Biochemist: The target is recombination endonuclease VII from the Studiervirinae phages, possibly just one domain of it.

Target sequence: MRTCSRCGSTKESTEFRKINGWCISCVREDNRLRYHRNKGTDAGEAHRLSARKSWLKKAYGLTLEEYDTMFDSQKGRCAICSDIIFKHGSIESKNNVAHVDHCHDSGIVRGLLCGTCNSALGKFGDKVAVLRAAIAYLEKYNV

Our starting binder is an antibody Fv, numbered sequentially along each chain: VH: QVQLVQSGAEVKKPGESVKVSCKASGYDVSYGGLHWVRQAPGQGLEWMGWILPLFGLIQYNEKFKGRVTITADKSTSTAYMELSSLRSEDTAVYYCARMSYRDDYWGQGTTVTVSS VL: DIQMTQSPSSLSASVGDRVTITCKASQNLRPPPAWYQQKPGKAPKLLISSDGILQSGVPSRFSGSGSGTDFTLTISSLQPEDFATYFCQQDIWTGSTFGQGTKVEIK

Here is the predicted structure of the unmutated complex.
């Protein structure tokens, strides 16, 4: 249980981002308020979607529809740790963006990961044997 | 309206294979994860695996890996589960299910009976 | 491999009783488990998604709670149509696991 620093409500840790003190509800409300303040920026939203589409295609060969399908199939959560993730280019994404994970050899997209899990796989060289050794190491100390 | 309609009941002998179909209507089978779950008489639910056809992603329960094959045909919006080297303990009702963010949809179940 | 252990395996209760079913995971779960109801001869029906959201048409007497390894499904006032078997499920990207089920019977 954590207490939101903006609204004061006490909520499950899954209703919070890992790195700030606001609950997801307050983050969404802030985004809503910013949207209304910037009502003359409809072109800005279209530009962000266009930039996301271009980035996905260039970096991963994915369409927006494919990305959204994966996100929805994962129920908006990291494929490894199930932490809440946000779509690339959204205002919320600066705190826990969905990273596209793919097999470097085959190019097959395996899922969307939070920044922490994505980085962790990279630091272990994407090697199953190393990951198994890390598990065994932790289990030795009752973790 | 999402619907999953499965193929009819099957009677098989030990050592044979069975292939159960699951036709999706109301959505494109490519765009949703489709699970296979079985239930032996008087027993609980046992997850067998799932497929997300859009990305060619498949996961199997290790218990069945090597005997189960899950596929999908995008052109007919139909998924398949094939279980080989059947044994009497494979007698069960086999379900396909789409487990989405807030909703689930289940097929009517396919009874597979394995007997000598 | 995560194991989901339900308790009790069966229980007898009267209409109007408060019923609590426990699901214990072999390791910490995130997200919490989903909960299913199954009546004889029928496919399972989702009651509570892993986000804790009550499914459309599911009465408010059903609720899920818990964190870490210990989770509960509560029926606040048992009704005749609630006599069924209940399953918890972890459904994550790498696979899915069901608990063995809890049968709720008429006392």
């Amino acid at each position: 249980m954590r207490t939101c620093s903006r609204c004061g409500s006490t909520k499950e840790s899954t209703e919070f981002r890992k790195i700030n003190g606001w609950c997801i509800s307050c983050v969404r409300e802030d985004n809503r308020l910013r949207y209304h303040r910037n009502k003359g920026t409809d072109a800005g939203e279209a530009h962000r979607l266009s930039a996301r589409k271009s980035w996905l295609k260039k970096a991963y060969g994915l369409t927006l529809e494919e990305y959204d399908t994966m996100f929805d199939s994962q129920k908006g959560r990291c494929a490894i740790c199930s932490d809440i993730i946000f779509k690339h280019g959204s205002i919320e994404s600066k705190n826990n963006v969905a990273h596209v994970d793919h097999c470097h050899d085959s190019g097959i997209v395996r899922g969307l990961l939070c920044g922490t899990c994505n980085s962790a796989l990279g630091k272990f060289g994407d090697k199953v044997a190393v990951l198994r050794a890390a598990i065994a190491y932790l289990e030795k100390y009752n973790v | 309206q999402v619907q999953l309609v499965q193929s009819g009941a099957e009677v098989k002998k030990p050592g044979e294979s069975v292939k159960v179909s699951c036709k999706a209507s109301g959505y494109d089978v490519s765009y949703g994860g489709l699970h296979w779950v079985r239930q032996a008489p008087g027993q609980g639910l046992e997850w067998m695996g799932w497929i997300l056809p859009l990305f060619g992603l498949i996961q199997y329960n290790e218990k069945f890996k090597g005997r189960v094959t899950i596929t999908a045909d995008k052109s007919t919006s139909t998924a398949y589960m094939e279980l080989s080297s059947l044994r009497s303990e494979d007698t069960a009702v086999y379900y396909c299910a789409r487990m989405s963010y807030r909703d689930d949809y289940w097929g009517q179940g396919t009874t597979v009976t394995v007997s000598s | 491999d995560i194991q989901m252990t339900q308790s009790p395996s069966s229980l007898s209760a009267s209409v109007g009783d408060r019923v609590t079913i426990t699901c214990k995971a072999s390791q910490n779960l995130r997200p919490p488990p989903a909960w299913y109801q199954q009546k004889p001869g029928k496919a399972p029906k989702l009651l509570i998604s892993s986000d804790g959201i009550l499914q459309s048409g599911v009465p408010s007497r059903f609720s899920g709670s818990g964190s870490g390894t210990d989770f509960t499904l509560t029926i606040s006032s048992l009704q005749p149509e609630d006599f069924a078997t209940y399953f918890c499920q972890q459904d994550i990207w790498t696979g899915s696991t069901f608990g063995q089920g809890t049968k709720v019977e008429i006392k």

Where is the site?

Structural biologist: Around the helical stretch from Glu65 to Gln74, with neighbouring loops and the strand residue Arg110. None of these binders has been made or assayed, so every structure and outcome is computed. The starting design, our first reference, has no reliable predicted binding mode.

Biochemist: Does heavy-chain Tyr101Leu reduce affinity for the target?

Structural biologist: No, predicted affinity rises, and this becomes the reference. The Fv now settles into place, with Leu101 in CDR-H3 resting against the target's Lys75 and making a backbone-to-backbone hydrogen bond with its Asp72. Leucine may fit beside the lysine's hydrocarbon stem more easily than a tyrosine ring does.

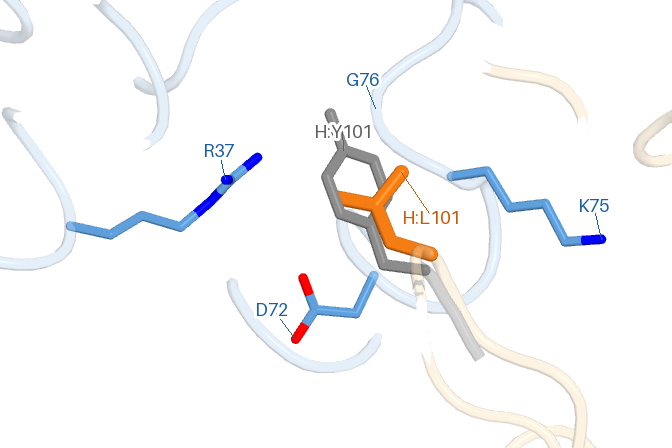
Heavy-chain Tyr101Leu near target Asp72 and Lys75, with the old side chain gray, the new one orange and target residues blue. Here and below, any dashes link polar atoms that lie close in one sampled model; the text goes by what most predictions agree on, which may be fewer bonds.

Biochemist: What do heavy-chain Phe55Val + light-chain Gly52Val do to complex formation?

Structural biologist: It is predicted to be strongly disfavoured, and the model can no longer place the Fv reliably. Phe55 in CDR-H2 lies against the target's Glu66, Met70 and Val109, whereas Gly52 in CDR-L2 has no lasting contact. Losing the ring is the likelier cause, though the swaps come together.

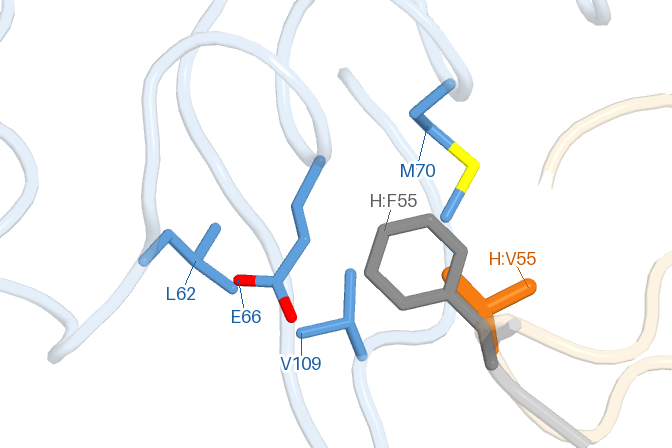
Heavy-chain Phe55Val, overlaid on the reference pose, with target Leu62, Glu66, Met70 and Val109.

Biochemist: Is light-chain Gly52Tyr + Leu54Met an upgrade?

Structural biologist: No, more of a predicted sidegrade, so the reference stays. The Fv shifts, but neither CDR-L2 position holds on to the target before or after.

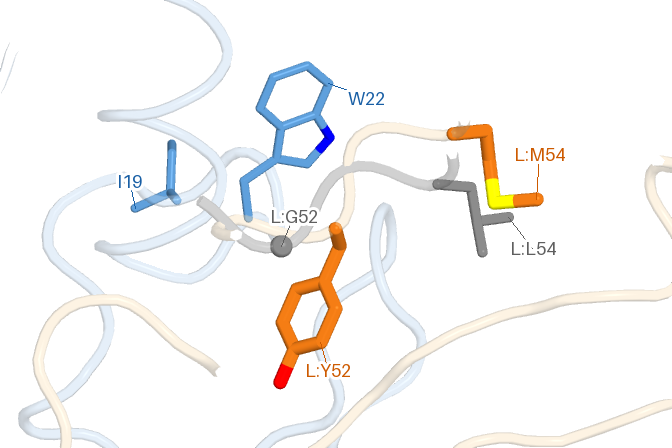
Light-chain Gly52Tyr + Leu54Met with target Ile19 and Trp22.

Biochemist: Does heavy-chain Phe55Pro weaken binding?

Structural biologist: Yes, predicted affinity falls. Proline gives up the ring's contacts and only grazes the target's Val109 and Arg110. Heavy-chain Leu52 picks up target Ser73, but heavy-chain Leu54 loses Thr69, and both heavy-chain Leu57 and light-chain Trp93 lose Met70. Phenylalanine seems to steady a whole hydrophobic cluster.

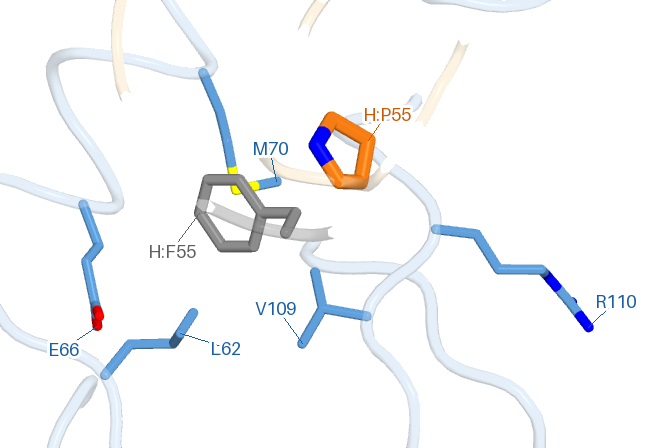
Heavy-chain Phe55Pro with target Glu66, Met70, Val109 and Arg110.

Biochemist: What is the forecast for light-chain Arg30Pro + Leu54Ile?

Structural biologist: Complex formation is predicted to be about unchanged, so neither is kept. Arg30 in CDR-L1 touches the target's Ser82 and Asp83, with a backbone hydrogen bond to the serine and a salt bridge to the aspartate. Proline loses all that, and position 54 stays out of contact. Those polar bonds may be worth little, perhaps because water competes for them.

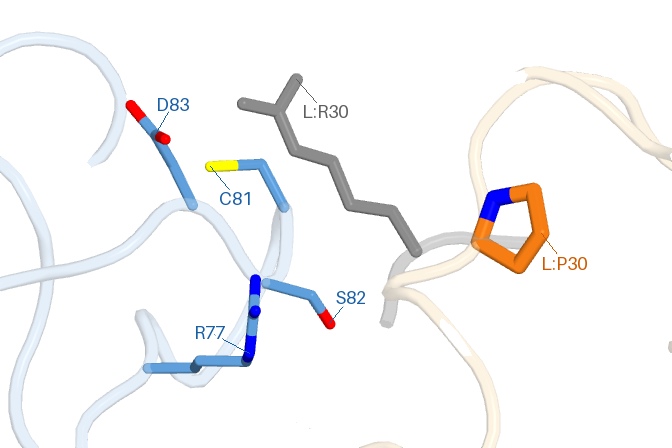
Light-chain Arg30Pro with target Arg77, Ser82 and Asp83.

Biochemist: Is heavy-chain Ser100Arg an upgrade?

Structural biologist: No, a predicted downgrade. This CDR-H3 serine brushes the target's Asp72 and Lys75. Arginine brushes only Lys75, and neighbouring Leu101 loses its backbone bond to Asp72. A long, positive side chain beside a lysine may unsettle the loop.

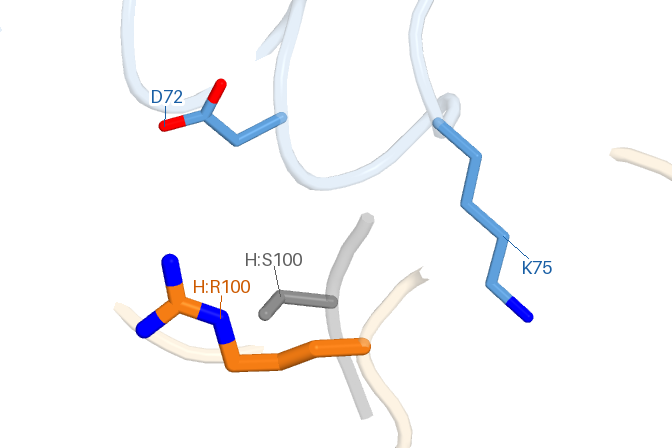
Heavy-chain Ser100Arg with target Asp72 and Lys75.

Biochemist: Does heavy-chain Gly33Phe reduce affinity?

Structural biologist: Yes, predicted affinity drops sharply. Gly33 in CDR-H1 just reaches the target's Ser73, and with phenylalanine there is no dependable binding mode. The ring probably lacks room against the helix.

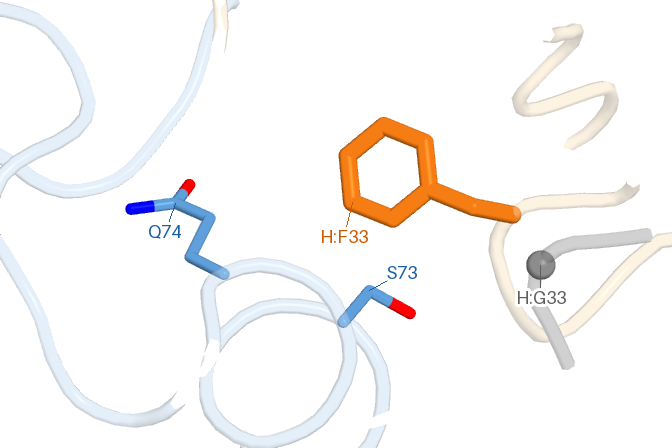
Heavy-chain Gly33Phe with target Ser73 and Gln74.

Biochemist: How does light-chain Pro31Ala affect complex formation?

Structural biologist: It is predicted to be favoured, giving a new reference. Either residue at this CDR-L1 position leans on the target's Arg77, while the binder's adjacent Arg30 loses its hydrogen bond to target Ser82 and its packing against Asp83. The contacts don't explain the gain.

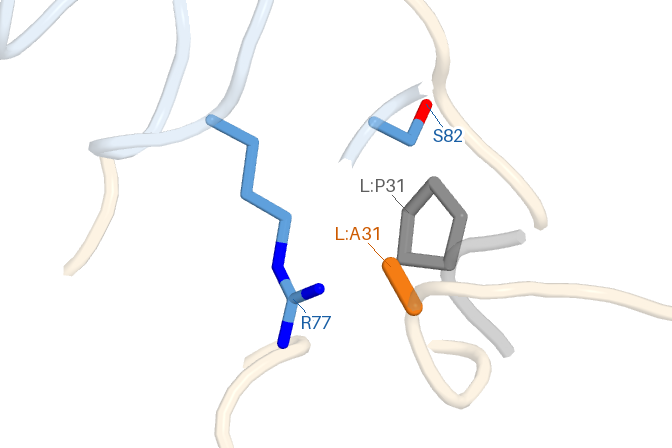
Light-chain Pro31Ala with target Arg77 and Ser82.

Biochemist: Is heavy-chain Gly33Leu + Ser100Asn an upgrade?

Structural biologist: Yes, a large predicted upgrade, and both join the reference. Leu33 sits snugly against the target's Ser73, which glycine only skims. Asn100 keeps serine's light touch on target Asp72 and Lys75 and also reaches Ser73. Leucine plausibly fills a gap too tight for a ring, but neither swap can take the credit alone.

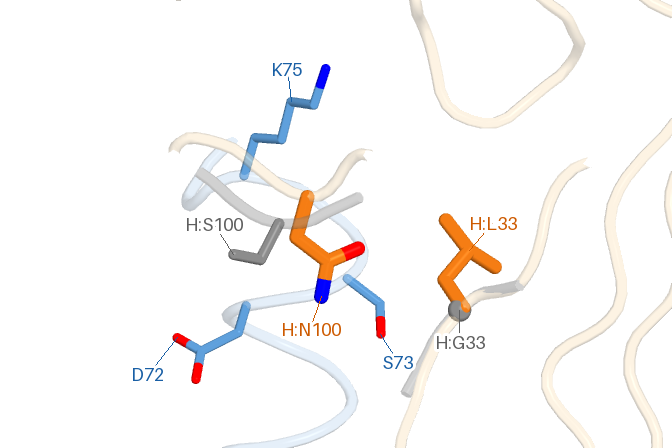
Heavy-chain Gly33Leu + Ser100Asn with target Asp72, Ser73 and Lys75.

Biochemist: Do heavy-chain Leu52Met + light-chain Arg30Asp cost affinity?

Structural biologist: Yes, affinity is expected to decrease. Met52 in CDR-H2 keeps leucine's contact with target Met70 and adds Thr69, while heavy-chain Tyr31 gains Thr69 and Phe55 gains Leu62. However, heavy-chain Leu57 loses Met70, and light-chain Trp93 loses its hydrogen bond to the target's Arg110 backbone. Asp30 still touches target Ser82 but forfeits the salt bridge to Asp83. Since the design with proline there fares no worse, I suspect repulsion between the aspartates, or the rearranged cluster.

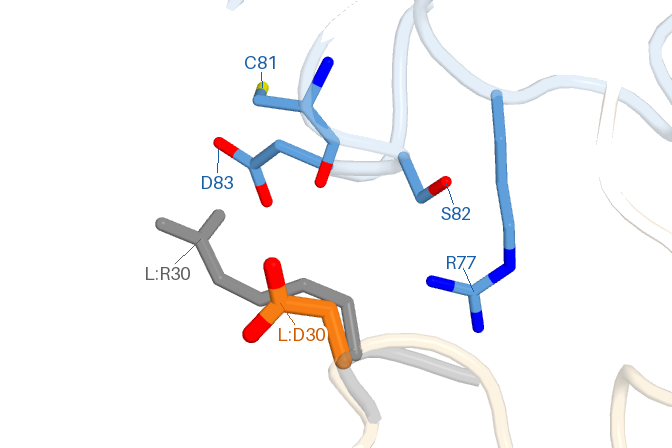
Light-chain Arg30Asp with target Arg77, Ser82 and Asp83.

Biochemist: What do you predict for heavy-chain Leu52Asp + Leu57Pro?

Structural biologist: Complex formation is strongly disfavoured in the model. Both CDR-H2 leucines cover the target's Met70, and Leu57 also meets Arg110, but neither replacement keeps a contact. The Fv shifts, parting heavy-chain Leu54 from Thr69, Phe55 from Glu66, and light-chain Trp93 from Met70. Heavy-chain Tyr31 gains Glu66 and Thr69, and Leu101 bonds to the Asp72 backbone again, without compensating. A charge and a backbone-constraining proline seem poor partners for this greasy patch.

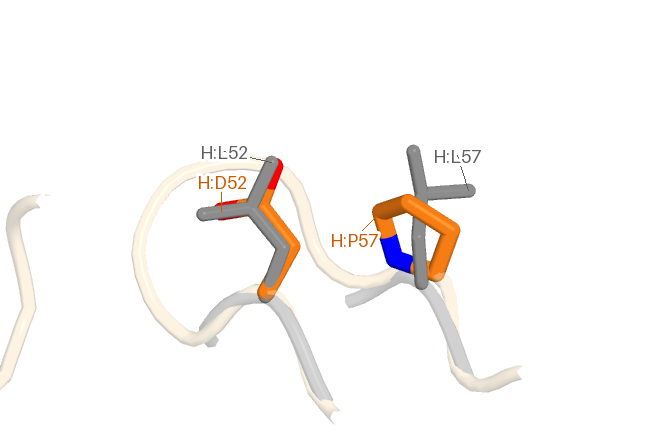
Heavy-chain Leu52Asp + Leu57Pro, with the old binder overlaid on the new pose and no target residue near enough to draw.

Biochemist: Is heavy-chain Leu33Trp + light-chain Arg30Leu an upgrade?

Structural biologist: No, a large predicted downgrade, with no trustworthy placement. The reference has Leu33 against target Ser73, and Arg30 against Ser82 and paired with Asp83. Given the phenylalanine result, crowding by tryptophan is the likelier cause, although this design doesn't isolate it.

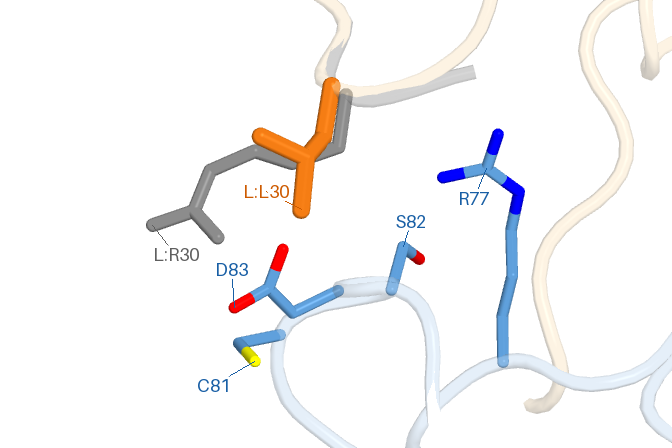
Light-chain Arg30Leu, overlaid on the reference pose, with target Arg77, Ser82 and Asp83.

Biochemist: Does light-chain Ile92Leu lower affinity?

Structural biologist: No, predicted affinity holds steady, and we keep isoleucine. Either isomer in CDR-L3 only grazes the target's Ser82, so branching probably matters little.

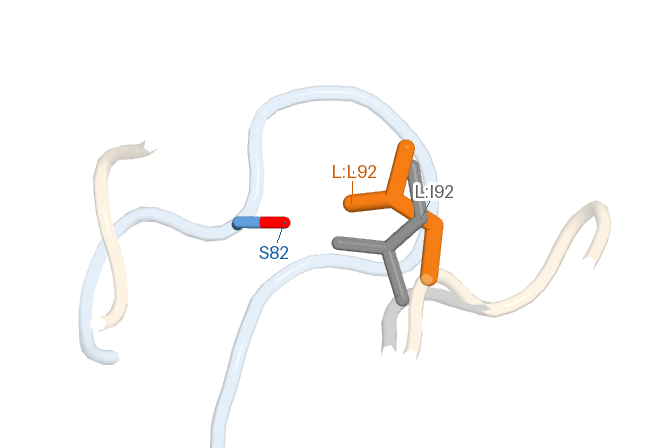
Light-chain Ile92Leu with target Ser82.

Biochemist: What happens to complex formation with heavy-chain Leu33Tyr?

Structural biologist: It is predicted to be strongly disfavoured. Leucine's fit against target Ser73 gives way to no credible binding mode. This swap comes alone, strengthening the inference that aromatic rings are too bulky here.

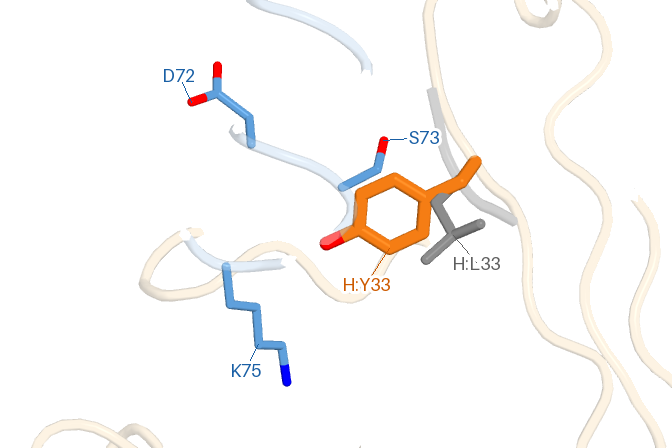
Heavy-chain Leu33Tyr, overlaid on the reference pose, with target Asp72, Ser73 and Lys75.

Biochemist: Is light-chain Ala31Pro an upgrade?

Structural biologist: No, a predicted sidegrade, so alanine stays. Both rest against the target's Arg77. Heavy-chain Asn100 gains a hydrogen bond to the target's Asp72 backbone and closer contact with Ser73, and light-chain Arg30 regains its bond to Ser82, without net benefit. Alanine's earlier advantage may depend on the rest of the binder.

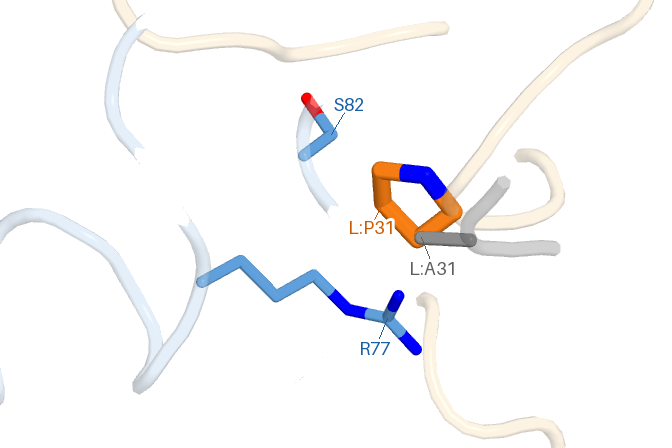
Light-chain Ala31Pro with target Arg77 and Ser82.

Biochemist: Which design is best overall?

Structural biologist: The one carrying heavy-chain Gly33Leu + Ser100Asn + Tyr101Leu and light-chain Pro31Ala. Its predicted binding is far better than the start's, with a confidently modelled interface.

Final sequences: VH: QVQLVQSGAEVKKPGESVKVSCKASGYDVSYGLLHWVRQAPGQGLEWMGWILPLFGLIQYNEKFKGRVTITADKSTSTAYMELSSLRSEDTAVYYCARMNLRDDYWGQGTTVTVSS VL: DIQMTQSPSSLSASVGDRVTITCKASQNLRAPPAWYQQKPGKAPKLLISSDGILQSGVPSRFSGSGSGTDFTLTISSLQPEDFATYFCQQDIWTGSTFGQGTKVEIK

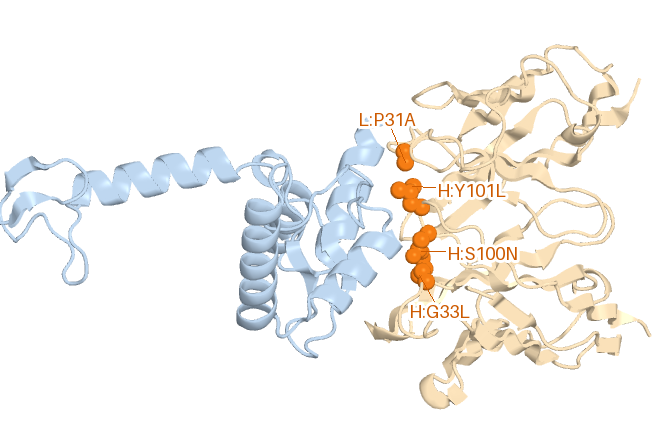
The final complex, with the target pale blue, the binder pale orange and the side chains that differ from the start as orange spheres.

Biochemist: So what does this target want from a binder?

Structural biologist: The predictions favour a hydrophobic cover over the target's Glu66, Thr69, Met70 and Val109, supplied by heavy-chain Phe55 and leucines 52, 54 and 57. Light-chain Trp93 joins in at Met70 and hydrogen-bonds to the Arg110 backbone. Target Lys75 is held by heavy-chain Leu101, the heavy-chain Met99 backbone and a salt bridge from light-chain Asp91, though Trp93, Met99 and Asp91 are never varied. Near target Ser73, the favoured pairing is leucine at heavy-chain 33 with a small, neutral polar residue at 100.

The predictions argue against aromatics at heavy-chain 33, tyrosine at 101, arginine at 100, and charge or proline in place of the CDR-H2 hydrophobes. Light-chain 30, 31, 54 and 92 look more forgiving, though an acid facing target Asp83 remains suspect.